# Side-chain edits in a minibinder against fructosamine kinase

The target was a bacterial fructosamine kinase, possibly one domain of the full protein. The site was a surface of loops and helices with several aromatic side chains, faced by a helical minibinder of 76 residues.

Target sequence: MEPWIEAVSNLIATQTGQPFDASRPRGAGGGSISQGFVLAGRDGRRFFVKRNQLRLRPMFKAEAAGLTELARCSDLRIPGALGVVAEGTACFLVLEHLELGGPADGARLGEGVAALHRITAREFGWQMDNFIGSTPQPNAPRTDDWAEFFREQRLAHQRQLAGQNGAHRALLDAVAELEQELGGFFTDYRPMPSLLHGDLWSGNWGFLPDGSPALFDPAVYYGDREADIAMMELFGHPGTDFFAAYNEHMPLDPGYPVRRELYNLYHILNHFNLFGGGYAMQAERMALGLLAQLR

Starting binder: MEEFIKEYVALLKEFGIELTEEQARKKAKAFGNDKSKQLNFIENYAFKKWEYILDVKERKKFGSKLFKLIEKYRNQ

Here is the predicted structure of the unmutated complex.
Amino acid sequence: MEPWIEAVSNLIATQTGQPFDASRPRGAGGGSISQGFVLAGRDGRRFFVKRNQLRLRPMFKAEAAGLTELARCSDLRIPGALGVVAEGTACFLVLEHLELGGPADGARLGEGVAALHRITAREFGWQMDNFIGSTPQPNAPRTDDWAEFFREQRLAHQRQLAGQNGAHRALLDAVAELEQELGGFFTDYRPMPSLLHGDLWSGNWGFLPDGSPALFDPAVYYGDREADIAMMELFGHPGTDFFAAYNEHMPLDPGYPVRRELYNLYHILNHFNLFGGGYAMQAERMALGLLAQLR
Amino acid sequence: MEEFIKEYVALLKEFGIELTEEQARKKAKAFGNDKSKQLNFIENYAFKKWEYILDVKERKKFGSKLFKLIEKYRNQ
Repeated sequence: MEPWIEAVSNLIATQTGQPFDASRPRGAGGGSISQGFVLAGRDGRRFFVKRNQLRLRPMFKAEAAGLTELARCSDLRIPGALGVVAEGTACFLVLEHLELGGPADGARLGEGVAALHRITAREFGWQMDNFIGSTPQPNAPRTDDWAEFFREQRLAHQRQLAGQNGAHRALLDAVAELEQELGGFFTDYRPMPSLLHGDLWSGNWGFLPDGSPALFDPAVYYGDREADIAMMELFGHPGTDFFAAYNEHMPLDPGYPVRRELYNLYHILNHFNLFGGGYAMQAERMALGLLAQLR
Repeated sequence: MEEFIKEYVALLKEFGIELTEEQARKKAKAFGNDKSKQLNFIENYAFKKWEYILDVKERKKFGSKLFKLIEKYRNQ
């Protein structure tokens, strides 16, 4: 019995009030960092376990808190977080296992995401910082000025990281200029601070066998709901039934197509900061294209 | 798209990541025949799946090669 299996099993037992006798998972050895796998018990219960380096334990703590925040939305199935445990040089996030792979239902997803976005706060941001992928995502200071929040805590943050990662001056200058002109995208548009999933691409939603929509792997904060929708379109597409249902409940502003590119620049900068390479050129093209739209 | 899948699987194998062509093809089919959406999804899928598995130097090497592969097929 590997020590981490015992540690995770003890966490499960504590949180569920019942002993958990884990079956030995295949491939759960000391190889490269593994993101996630299912841990089954001899009694048939199953839990989803995410593994990472110990130094990234704050990332799992933030994810667990984010799942708790998302669970305020009763129209979406959100996996419950049992907790985080450290063992050796690794940390583990233990989640409720969801049986995904049910029939897609874009209309129910649209209703659910709209219901999520109707949960609002007084200010943009969140009570704690979290992570987008493995990149720190600051959520403070909170403010009621969306352009200020996005400028300071999203674009400027990624630009500073891009500088540290060796981005060319041209990219850095283009993003800095965009930050100075940012207000031009919001002159007749004033979003509510909506509860966002924060990492809402097609790999992070699914459906249970009864068609219930589920979201997982969040990077929550309170922001412009258009940012969630923009990401849904960047790395996949939720389909026309999604948009029909979403717009019935929360119509998108006519300016959304322009701001979509702005919001997705954040994610392309993050790709550069995590993976380097040609993502810098893509980010520069996007920044210059956005500047051109303001002129 | 079949040539892209072969190259993608080979790239993953270079970095010690096993995925069959059938598994890769199944993921691409999730977006029908829309090449741009298929490439965007697979790019981000690789990004999300492997950003934590690889050390920083290997992650950036993987990202550079993945970007070049995606752009090769996006520009066809």

All structures and effects on binding were computed, not measured. Each variant was made from the best design so far, called the template.

## F47L

Per the model, binding after F47L moved upward relative to the start. The binder's Phe47, in helix 3, had rested against target His271 and Phe275. Leucine kept both and also reached target Tyr279, although binder Asn40 lost a hydrogen bond to the backbone of target Leu234. A branched aliphatic group may have fitted among these rings better than another ring. This variant became the template.

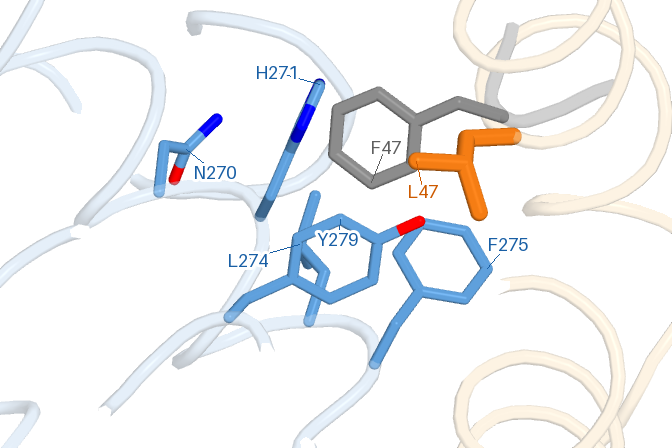
F47L, with the old side chain in gray, the new one in orange and target residues including His271, Phe275 and Tyr279 in blue. Here and below, any dashes link polar atoms that lie close in one sampled model; a bond that most other predictions lack is treated as absent in the text.

## K37N

K37N: essentially no change in predicted binding. Lys37, in binder helix 3, had lain against target His237, whereas the shorter asparagine only grazed that residue and its neighbor Gly236. The lysine contact was probably worth little, and the template stayed.

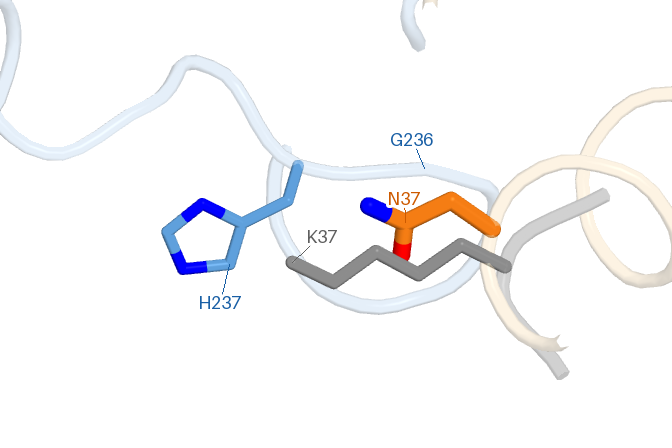
K37N beside target Gly236 and His237.

## E43W

For E43W, the computed verdict was a severely impaired binder. Glu43, in binder helix 3, had both touched and hydrogen-bonded to target Tyr279. The variant could not be placed reliably, so its contacts were unknown. Losing the hydrogen-bond acceptor or adding a bulky indole could each have been responsible.

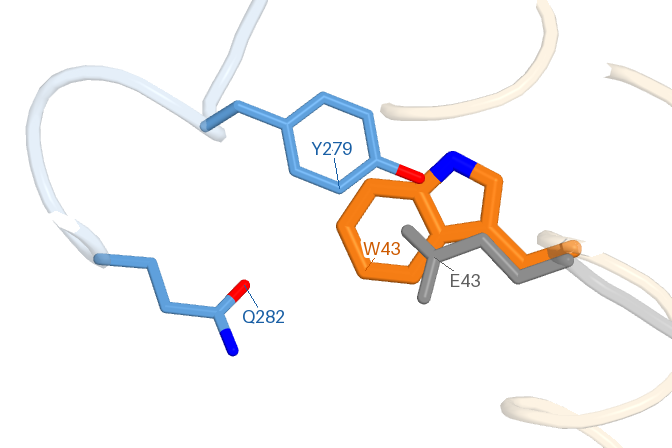
E43W with target Tyr279 and Gln282.

## L47V

What L47V produced was weaker predicted binding. Valine still met target His271 and Phe275 but lost Tyr279, the contact leucine had added. Being one carbon shorter, it probably could not span the aromatic cluster. Leu47 stayed.

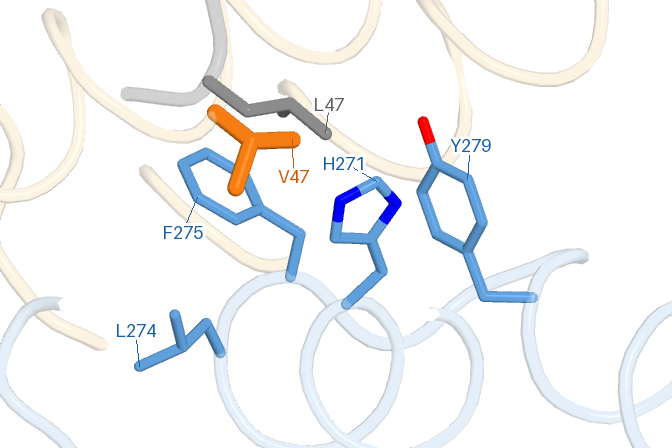
L47V among target His271, Leu274, Phe275 and Tyr279.

## F67V

Modelled binding after F67V fell far below the template's. Phe67, in binder helix 4, had covered target Gly278 and Tyr279. Valine touched the same pair, while binder Lys60 switched its hydrogen bond from the backbone of target Asn273 to Asn165. These contacts did not explain so large a drop, though a flat ring may cover the surface over a glycine more fully.

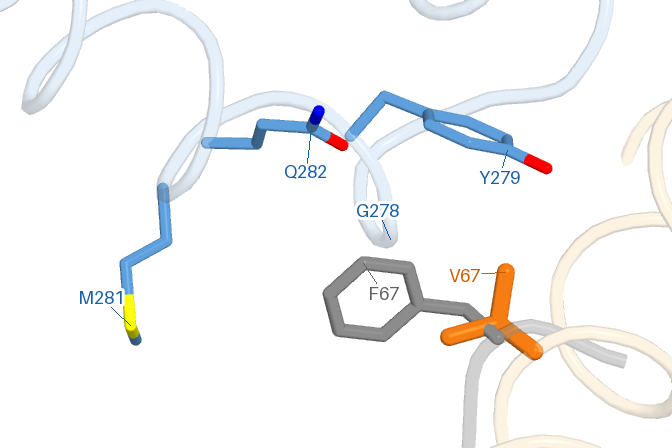
F67V facing target Gly278 and Tyr279.

## K48L

K48L: a far worse binder in the prediction. Lys48, in binder helix 3, had formed a salt bridge with target Asp199 while lying against Trp201. Leucine kept target Trp201 and added Phe235, but could not pair with the aspartate. The extra nonpolar contact apparently fell well short of replacing the salt bridge.

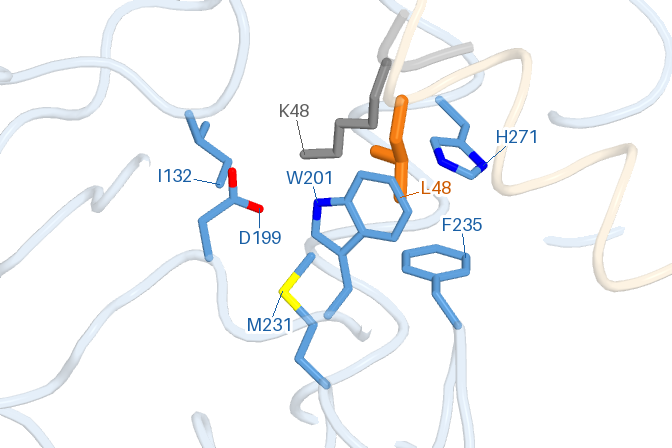
K48L near target Asp199, Trp201 and Phe235.

## F41Q+L47Q+E51L

The model's verdict on F41Q+L47Q+E51L was a greatly impaired binder, with no dependable bound structure. In binder helix 3, Phe41 had contacted target Trp201, Leu47 had occupied the aromatic cluster, and Glu51 had hydrogen-bonded to the backbone and side chain of target Ser134. The edits made nonpolar contact points polar and a polar one nonpolar. All were plausible mismatches, but their effects could not be separated.

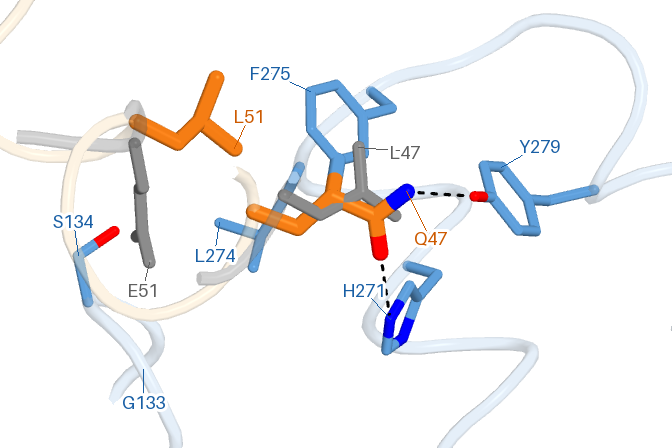
L47Q and E51L with target Ser134, His271, Phe275 and Tyr279.

## F41M+L66V+F67R

F41M+L66V+F67R produced much weaker modelled binding. Binder Met41 kept target Trp201 and added Ser202 and Phe235. In binder helix 4, Val66 lost leucine's faint contact with target Tyr279, while Arg67 kept phenylalanine's partners and hydrogen-bonded to target Gln282 and the Gly278 backbone.

Contacts slipped elsewhere, including that of binder Phe31 with target Gly236. Losing the Phe67 ring would fit the F67V result, but no edit was isolated here. New hydrogen bonds need not pay for themselves, since polar groups give up water to form them.

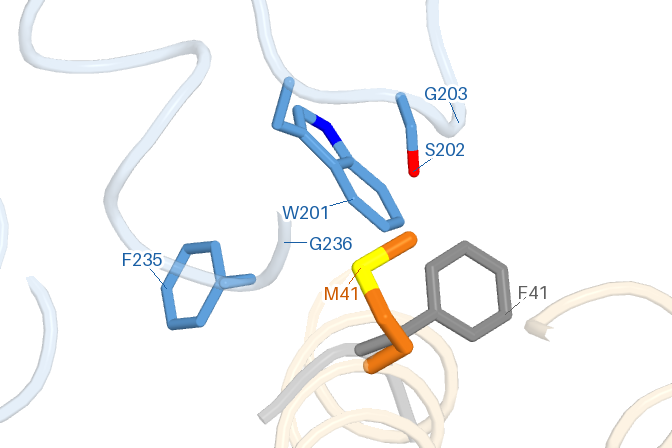
F41M beside target Trp201, Ser202 and Phe235.

## Y52A

Per the model, Y52A moved binding neither up nor down to any clear degree. Tyr52, late in binder helix 3, had touched target Gln35, Met59 and Ser134 and hydrogen-bonded to the Gly133 and Ser134 backbone. Alanine retained only target Gln35. The tyrosine looked well connected but seemingly gave little net benefit. The template was unchanged.

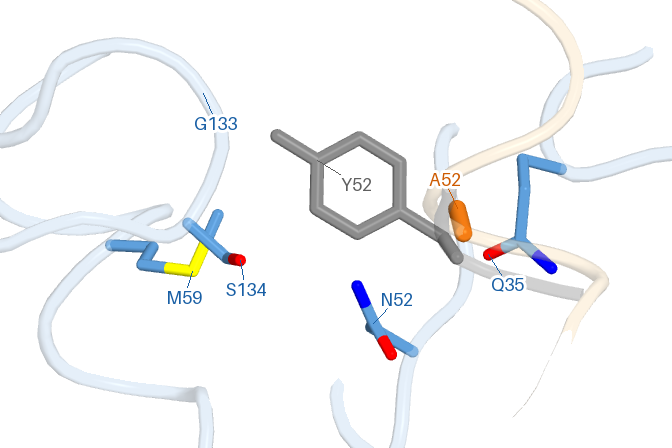
Y52A with target Gln35, Met59, Gly133 and Ser134.

## F67L

F67L: a much poorer predicted binder. Leucine stayed on target Gly278 but lost Tyr279, and binder Arg59 and Lys60 lost their hydrogen bonds to the target backbone. Together with F67V, this suggested that position 67 needed the size or shape of the ring as well as its hydrophobicity.

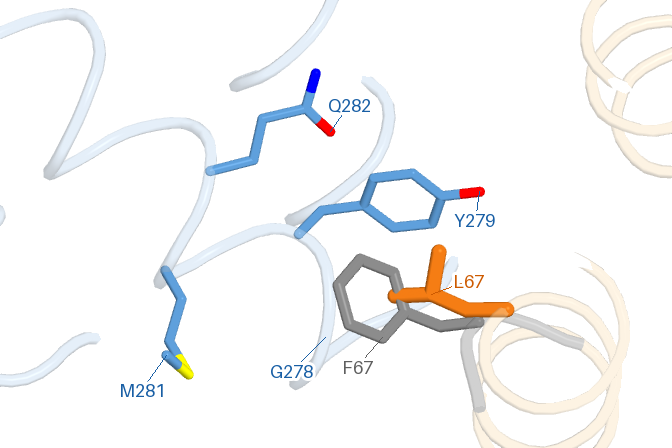
F67L next to target Gly278 and Tyr279.

## E43Y+R59I+G63M

For E43Y+R59I+G63M, the predicted verdict was heavy impairment, and no trustworthy complex emerged. Binder Glu43 had bonded to target Tyr279. In binder helix 4, Arg59 had bonded to the backbone of target Leu274 and leaned on Phe275, while Gly63 had skimmed target Phe275 and Tyr279. Lost hydrogen bonds and crowding by methionine were both possible causes.

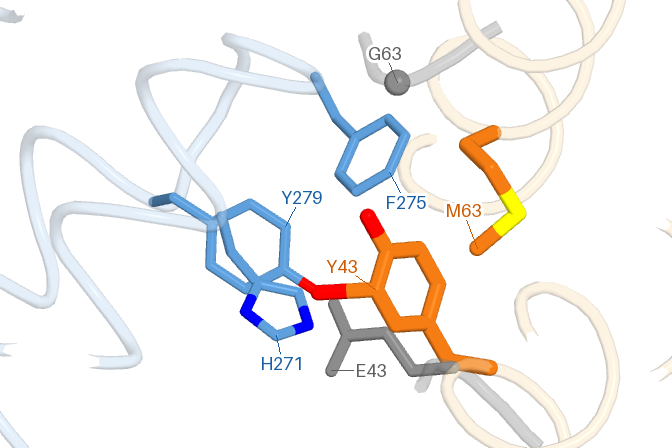
E43Y and G63M with target His271, Phe275 and Tyr279.

## F41Q+L47I+R59W

What F41Q+L47I+R59W gave was far weaker computed binding. The edits removed the binder ring on target Trp201, shifted the branch point of the side chain in the aromatic cluster, and replaced the arginine bonded to target Leu274. The resulting pose was too uncertain to read. F41Q had now appeared in two large losses, but never alone.

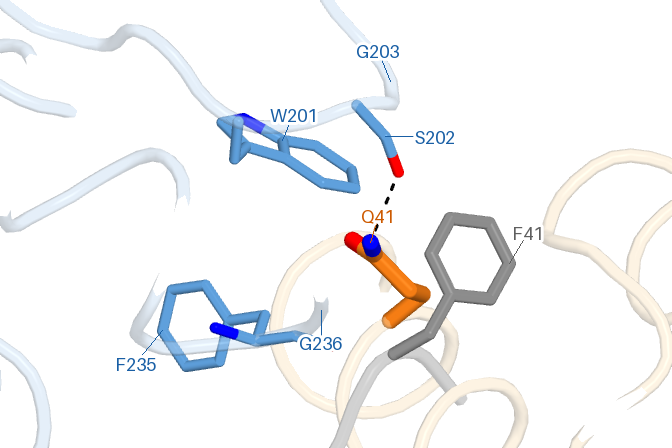
F41Q near target Trp201, Ser202 and Phe235.

## K37Y+N44L+F67D

Predicted binding after K37Y+N44L+F67D dropped steeply. Asn44, in binder helix 3, had contacted target Trp201 and Phe235 and hydrogen-bonded to His271; leucine kept only Phe235. Binder Tyr37 found no lasting partner, Asp67 only brushed target Gly278, and binder Phe41 came off target Trp201. Given the earlier edits at position 67, F67D might have sufficed, so the cost of N44L remained uncertain.

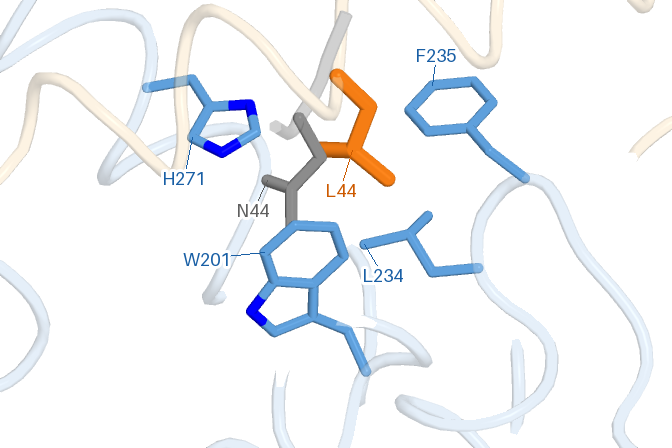
N44L among target Trp201, Leu234, Phe235 and His271.

## K37N+W50G+Y52G

K37N+W50G+Y52G: a better binder, according to the model. In binder helix 3, Asn37 again traded lysine's contact with target His237 for a glancing one, position 50 had no consistent target contact before or after, and Gly52 gave up tyrosine's interactions. Elsewhere, binder Tyr45 left target Trp201, binder Glu51 left target Phe275, and binder Arg59 lost its hydrogen bond.

The contacts did not explain the gain. K37N alone had been neutral, which pointed toward one or both glycines, or the combination. All three edits entered the template.

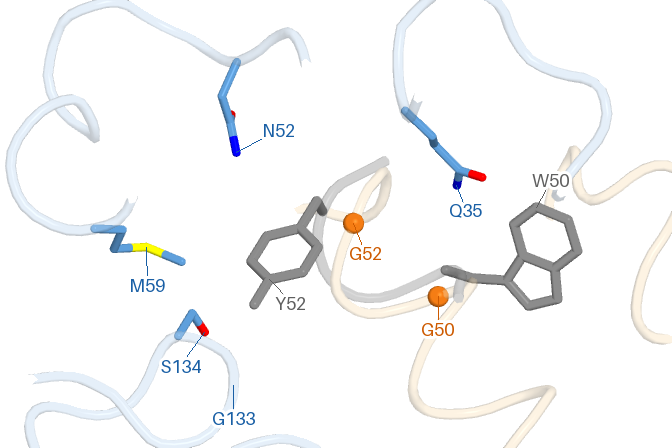
Y52G and W50G with target Gln35, Met59, Gly133 and Ser134.

## I53L

For I53L, the computed verdict was a roughly equivalent binder. Ile53, at the end of binder helix 3, had touched target Gln35, while leucine held no stable contact. That loop contact appeared dispensable, and the edit was not kept.

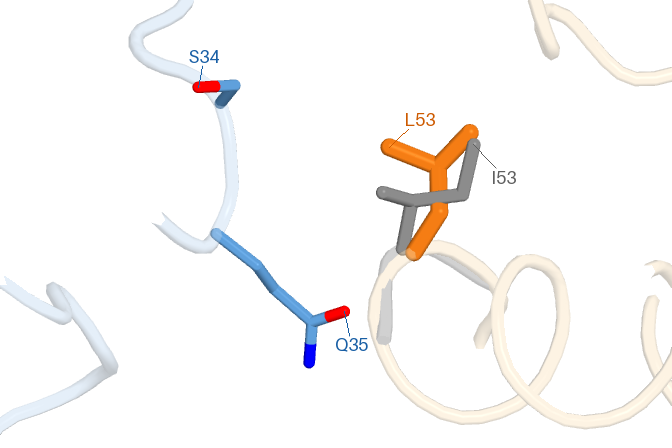
I53L beside target Ser34 and Gln35.

## The final design and what the target wants

The best design was K37N+F47L+W50G+Y52G. It was predicted to bind far better than the start, with a confidently modelled interface.

Final binder: MEEFIKEYVALLKEFGIELTEEQARKKAKAFGNDKSNQLNFIENYALKKGEGILDVKERKKFGSKLFKLIEKYRNQ

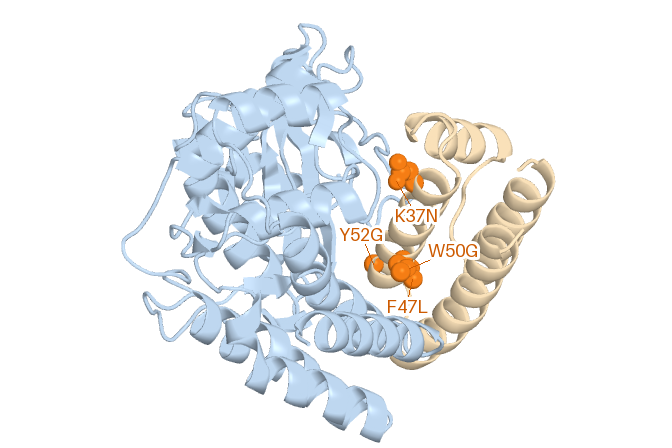
The final complex, with the target in pale blue, the binder in pale orange and the side chains that differ from the start as orange spheres.

The clearest preferences in the predictions came from single edits. They favored leucine at binder position 47 against target His271, Phe275 and Tyr279; lysine at 48 to pair with target Asp199; and phenylalanine at 67 over target Gly278 and Tyr279. At binder position 43, glutamate bonded to target Tyr279 was strongly favored over tryptophan.

The case was less direct for binder Phe41 on target Trp201, Asn44 bonded to target His271, Glu51 bonded to target Ser134, and Arg59 on target Phe275, because these changed only in combinations. Binder positions 37, 52 and 53 tolerated losing contacts, and position 50 did not need tryptophan in the final combination.

Overall, the predictions favored close-fitting nonpolar side chains on the target's rings, with the salt bridge preserved. They argued against valine at 47, leucine at 48, a bulky aromatic at 43 and aliphatic replacements at 67, and against judging an edit by the contacts it adds.